An antibody Fv against a Planctomycetota acylphosphatase

The starting design is an antibody Fv that sits across two helices and an adjoining loop of an acylphosphatase from Planctomycetota. All structures and binding outcomes here come from computation, and none has been measured.

Target: MQTCKHVHYRGRVQGVGFRMTTKRIAEGFAVTGYVRNLPDGGVEVVASGESGEVAAFLAAVSERMGSLIREQTMADVACDSFSSFEIRI

Starting design: VH: EVQLVESGGGLVQPGGSLRLSCAASGFTFSLSPMHWVRQAPGKGLEWVASILPFKGKISYADSVKGRFTISADTSKNTAYLQMNSLRAEDTAVYYCARRHSYYDSSTGSAILPHYWGQGTLVTVSS VL: DIQMTQSPSSLSASVGDRVTITCRASQSIGSFLAWYQQKPGKAPKLLIYSASNLQSGVPSRFSGSRSGTDFTLTISSLQPEDFATYYCQQYDPSLPWTFGQGTKVEIK

Numbering runs sequentially along each chain, not by an antibody scheme. Heavy-chain CDR-H2 meets the end of one target helix and the following loop, around E27, A30 and V31, while CDR-H3 stretches from target G28 and F29 to A55, A59 and A60 on the other helix. The light chain covers target E63 and R64 and reaches back to R24, with light-chain D92 forming a salt bridge to R64. Each round mutates the best design so far, the reference, and is judged against it.

Round 1 pairs light-chain F32Y in CDR-L1 with S50A in CDR-L2, and predicted binding does not change. The tyrosine lies against target A60 and E63 as the phenylalanine did. Alanine gives up the serine's hydrogen bond to E63, but the backbone of light-chain S31 picks one up, which may compensate. The reference stays.

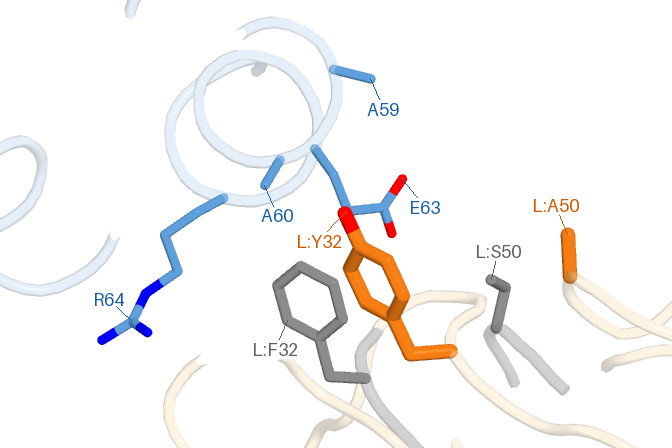
Light-chain F32Y and S50A near target A60, E63 and R64, with old side chains gray, new ones orange and target residues blue. Dashes in these pictures mark polar contacts in a single prediction; the text follows the consensus of the predictions, so the two can differ.

In round 2, heavy-chain I111S in CDR-H3 gives a binder modelled as equivalent to the reference, and is not kept. Serine loses the isoleucine's contact with target F29, while heavy-chain F54 gains one with target V31. The isoleucine seems dispensable here.

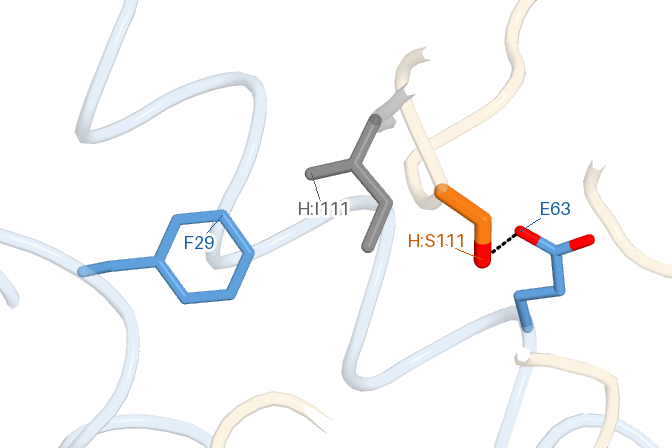
Heavy-chain I111S with target F29 and E63.

Round 3 brings heavy-chain R99Q in CDR-H3 and light-chain I29L in CDR-L1, and a loss of affinity is expected. The arginine hydrogen-bonds to the backbone of target G28, whereas the shorter, neutral glutamine holds no lasting contact. Light-chain position 29 only grazes target R64 with either residue, so I suspect the arginine, though the pairing leaves that unproven.

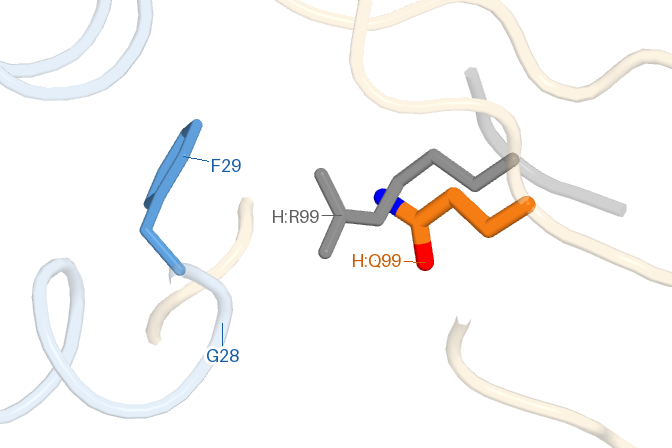
Heavy-chain R99Q with target G28 and F29.

Round 4 is light-chain S28I in CDR-L1, which leaves computed affinity unchanged. Both side chains just brush target R64, so the added hydrophobic bulk probably has little to bury itself against.

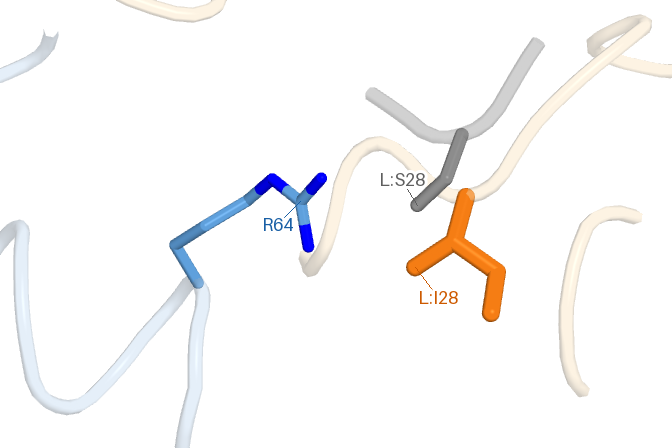
Light-chain S28I beside target R64.

In round 5, heavy-chain Y103R and A110D, both in CDR-H3, do not alter predicted binding. The tyrosine rested on target A55 and A59, and the alanine on A59 and A60. Their charged replacements largely leave this nonpolar patch. Heavy-chain I111 takes over at A59 and A60, and heavy-chain F29 meets target E50, perhaps offsetting the loss. The starting design remains the reference.

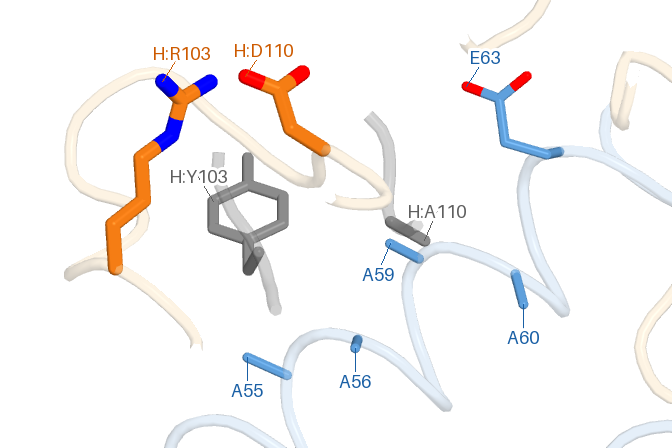
Heavy-chain Y103R and A110D with target A55, A56, A59 and A60.

Light-chain S50L, in round 6, makes an equivalent binder by prediction. Leucine cannot hydrogen-bond to target E63 and hardly reaches it, but the light-chain S31 backbone again steps in. As with alanine, the serine's bond looks replaceable.

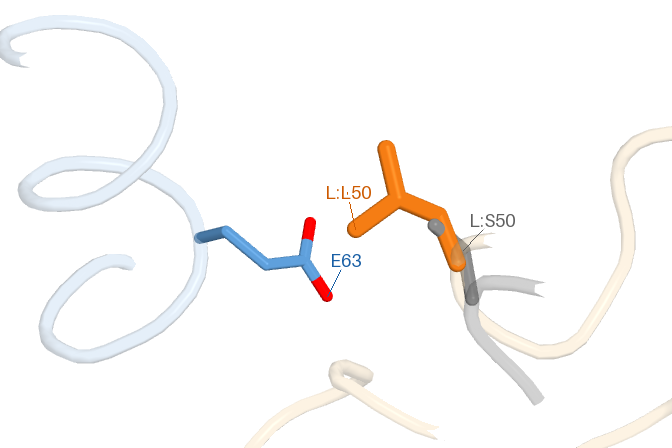
Light-chain S50L beside target E63.

Round 7 combines heavy-chain R99K and S101L in CDR-H3, and modelled affinity falls. In the reference, the arginine bonds to the target G28 backbone and the serine sits at the fringe of target F29, E53 and A56. The mutant cannot be placed reliably, so there are no new contacts to read. Lysine may be a poor stand-in for the guanidinium group, or leucine may be too bulky.

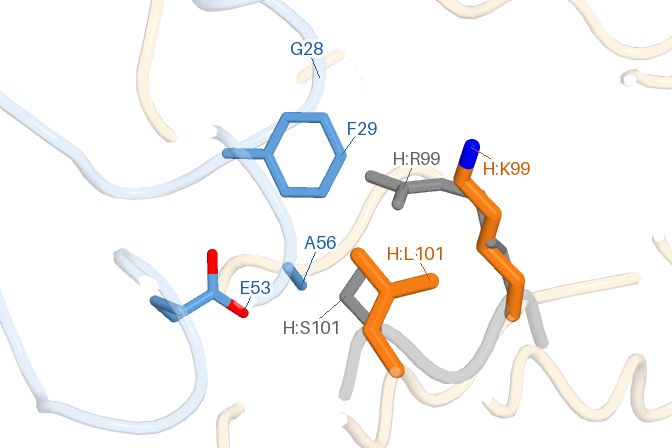
Heavy-chain R99K and S101L with target G28, F29, E53 and A56.

Round 8 tries heavy-chain R99Y with light-chain I29Q, which lowers predicted affinity. Tyrosine lies against target F29 but forfeits the bond to G28, while the glutamine stays marginal to target R64. Every replacement of R99 has come with a second mutation, yet their shared decline suggests that the arginine matters.

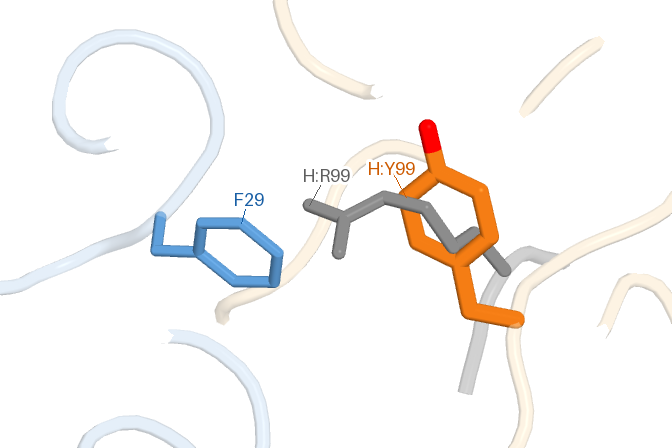
Heavy-chain R99Y near target F29, with the old binder laid onto the new pose.

In round 9, light-chain S94R in CDR-L3 has no net effect on computed binding. Serine touched target R24. Arginine spreads across R24, I25 and R64, and heavy-chain F29 gains contact with target E50. The new positive charge lies close to both target arginines, however, and repulsion plausibly cancels the extra packing.

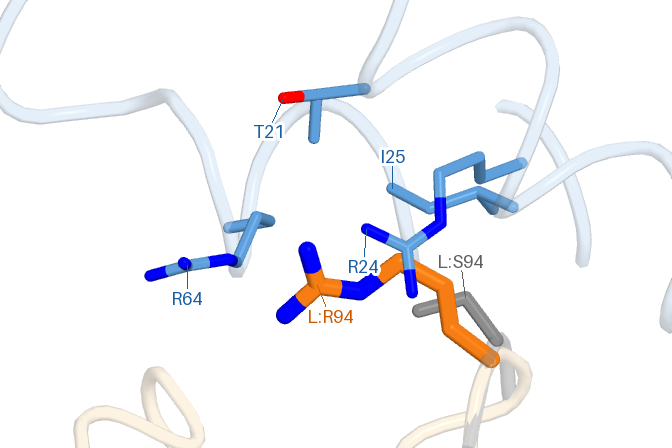
Light-chain S94R with target R24, I25 and R64.

Round 10, heavy-chain K57R in CDR-H2 with light-chain S50D, yields a poorer predicted binder. The lysine's salt bridge to target E27 gives way to packing and a backbone hydrogen bond. Aspartate loses the bond to target E63, and may be repelled by it in a way alanine and leucine are not. New contacts from heavy-chain L31 to target E50 and heavy-chain S109 to target A55 do not make up the difference, and either mutation could be responsible.

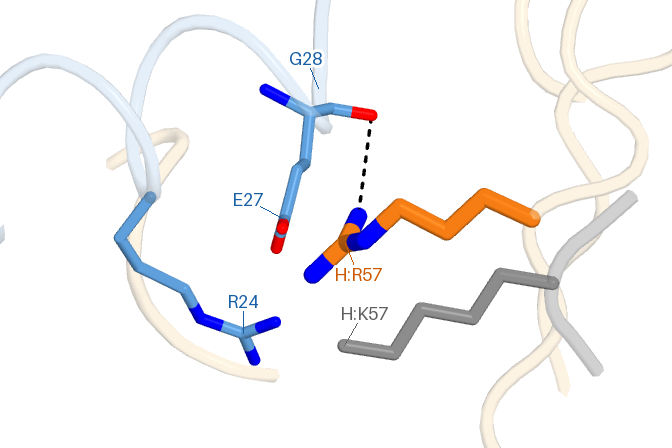
Heavy-chain K57R with target R24, E27 and G28.

With light-chain I29N and S94N in round 11, the model gives a gain in affinity. N94 hydrogen-bonds to the backbone of target R24, where serine merely rested against that residue, and an amide brings none of arginine's charge conflict. N29 lets go of its faint contact with target R64. Heavy-chain F29 and F54 also gain contacts with target E50 and V31, respectively, and the light-chain S31 backbone bonds to target E63. N94 is the likelier contributor, though it is not tested alone. Both mutations enter the reference.

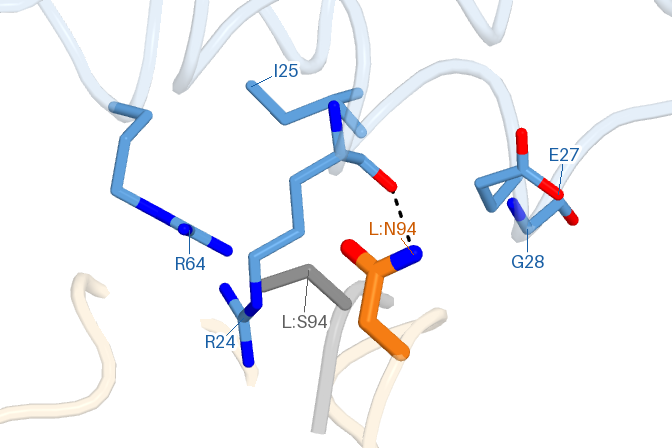
Light-chain S94N with target R24, I25, G28 and R64.

Round 12 introduces heavy-chain K57P and S101N, and predicted affinity drops sharply. In the new reference K57 only skims target E27, while S101 sits against target E53 and hydrogen-bonds to it. The mutant has no trustworthy pose. Proline could distort CDR-H2, and asparagine could crowd a site that suits serine, but the two effects cannot be separated.

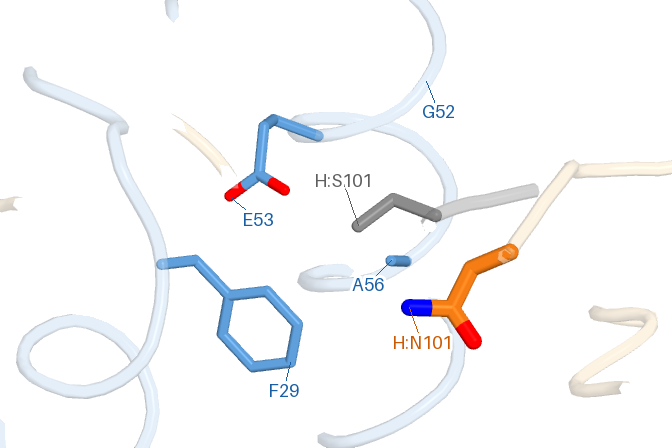
Heavy-chain S101N with target F29, G52, E53 and A56.

In round 13, heavy-chain L52F in CDR-H2 boosts predicted binding. Leucine covered only target G28, whereas the ring extends over G28, F29 and A30. A flat aromatic face probably suits this stretch because glycine and alanine leave the backbone accessible. Nearby, heavy-chain L31 gains contact with target A30, and heavy-chain K55 gains contact with target E27 while losing a bond to the target F29 backbone. Heavy-chain F29 leaves target A30 and E50. This mutation comes alone, so it earns the credit, and it is carried forward.

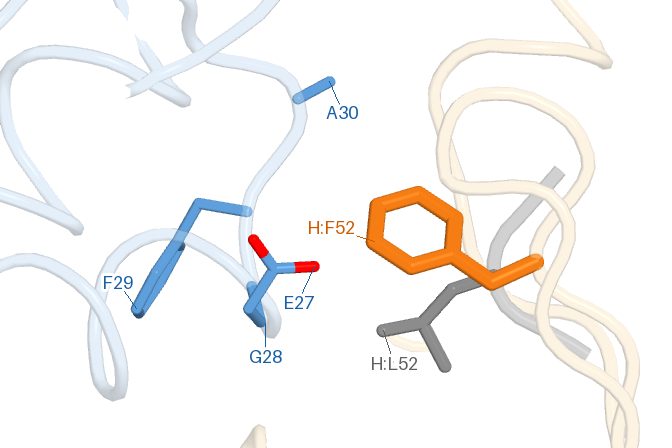
Heavy-chain L52F with target G28, F29 and A30.

Round 14 joins heavy-chain P113V in CDR-H3 to light-chain G30Y in CDR-L1, making a far better binder in the model. Glycine scarcely reached target E63, but tyrosine lies along both E63 and R64, whose long side chains offer a ring a good surface. Heavy-chain position 113 makes no stable contact either way, though removing proline might reshape the loop, since neighboring L112 now meets target F29. Heavy-chain F29 returns to target A30 and E50 as heavy-chain L31 leaves A30. The credit belongs to the pair, and both join the reference.

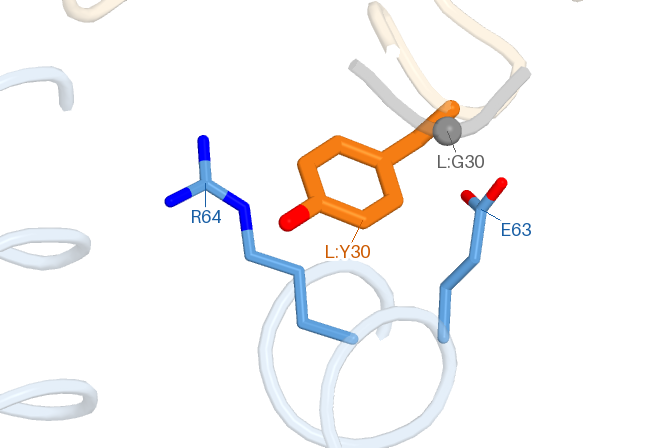
Light-chain G30Y with target E63 and R64.

After heavy-chain L112I and light-chain N94G in round 15, a large loss in affinity is predicted. Isoleucine drops the leucine's contact with target F29. Glycine removes an amide that by now bonds to the backbone of target R24 and I25 and to R64. Heavy-chain F29 also loses its contacts, and the light-chain S31 backbone its bond to target E63. Fresh packing by heavy-chain R99 and light-chain F32 and P93 does not rescue the design. The result fits an important role for N94, but L112 may matter too.

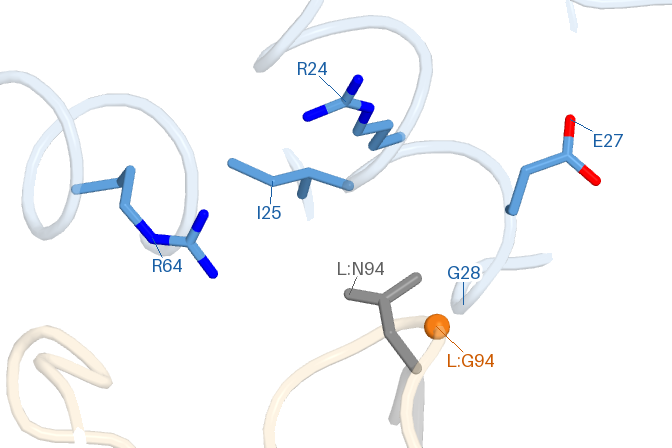
Light-chain N94G with target R24, I25, G28 and R64.

Round 16 is heavy-chain S101T with light-chain S31D in CDR-L1, and it lowers computed affinity. Threonine keeps the serine's contact with target G52 and its bond to E53, and adds a bond to the E53 backbone. Aspartate replaces a serine that bonded to target E63 through both backbone and side chain, and sets one negative charge beside another. That repulsion is the more likely cause, although threonine is not cleared.

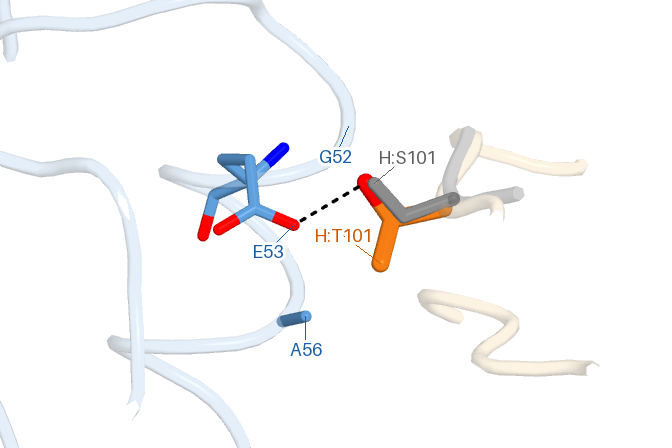
Heavy-chain S101T with target G52, E53 and A56.

In round 17, heavy-chain F52S and light-chain Y30S greatly reduce predicted binding. The heavy-chain serine no longer holds target G28, F29 or A30, and the light-chain serine keeps only a trace of contact with target E63 and none with R64. Light-chain F32 settles on target A60, apparently a poor substitute for the buried rings. How the loss divides between them is unknown.

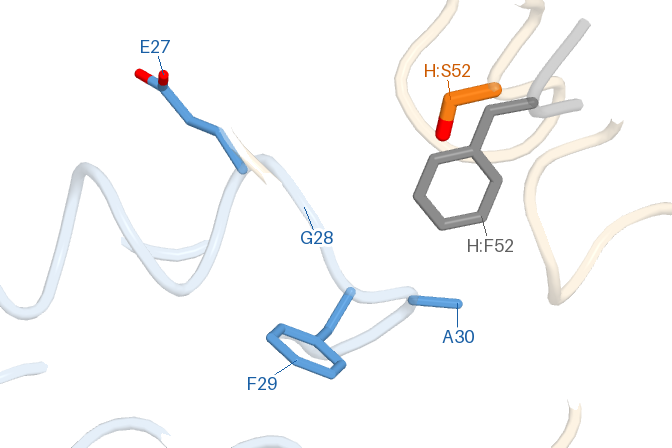
Heavy-chain F52S with target G28, F29 and A30.

Round 18, heavy-chain Y102W in CDR-H3, gives a binder expected to match the reference, and is not kept. Either ring just grazes target G52, so the larger one seems to find no more surface to use.

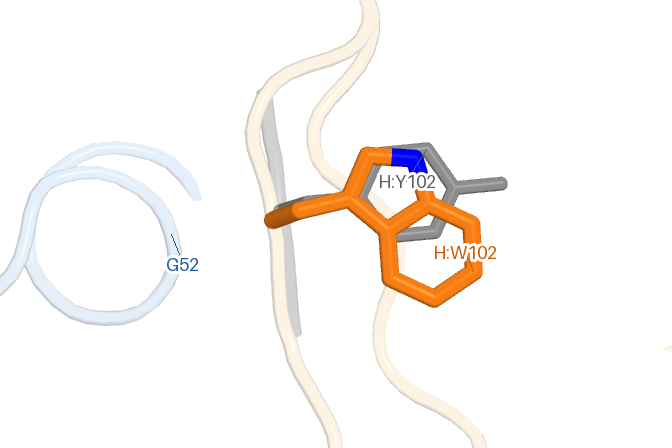
Heavy-chain Y102W beside target G52.

The best design is the one from round 14, carrying heavy-chain L52F and P113V and light-chain I29N, G30Y and S94N. It is predicted to bind far better than the start, and its interface is modelled with confidence.

Final design: VH: EVQLVESGGGLVQPGGSLRLSCAASGFTFSLSPMHWVRQAPGKGLEWVASIFPFKGKISYADSVKGRFTISADTSKNTAYLQMNSLRAEDTAVYYCARRHSYYDSSTGSAILVHYWGQGTLVTVSS VL: DIQMTQSPSSLSASVGDRVTITCRASQSNYSFLAWYQQKPGKAPKLLIYSASNLQSGVPSRFSGSRSGTDFTLTISSLQPEDFATYYCQQYDPNLPWTFGQGTKVEIK

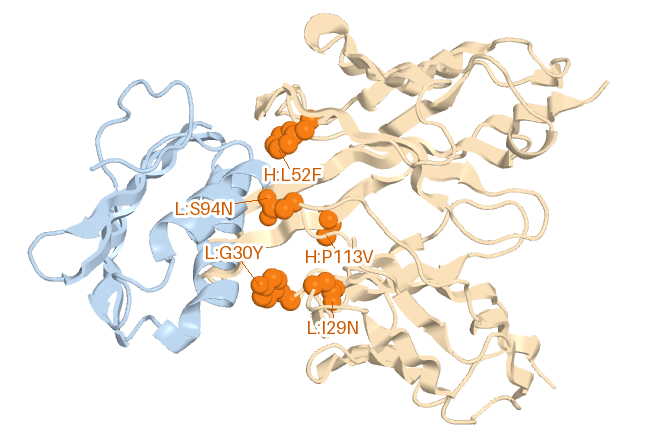
The final complex, with the target pale blue, the binder pale orange and side chains that differ from the start as orange spheres.

For this target, the predictions favor aromatic rings over two patches. The best evidence is for phenylalanine at heavy-chain 52, across target G28, F29 and A30, with heavy-chain F29, F54 and L112 adding packing around it. Tyrosine at light-chain 30 covers target E63 and R64, though it is only tested alongside other changes.

They also favor hydrogen-bond donors to the backbone at the end of the R24 to G28 helix: asparagine at light-chain 94, arginine at heavy-chain 99, and lysines at heavy-chain 55 and 57. On the other helix, target E53 is met by heavy-chain R99 and the small hydroxyl side chain of S101, E63 by light-chain S31 and framework R66, and R64 by light-chain D92 and N94.

The designs predicted to bind worse are those that replace heavy-chain R99, K57 or S101, shrink the two rings, remove light-chain N94 together with heavy-chain L112, or put an acid near target E63. These are all paired changes, so the blame on any one residue is tentative. Positive charge between target R24 and R64 brings no predicted gain, and neither does extra bulk at peripheral positions such as light-chain 28 and heavy-chain 102.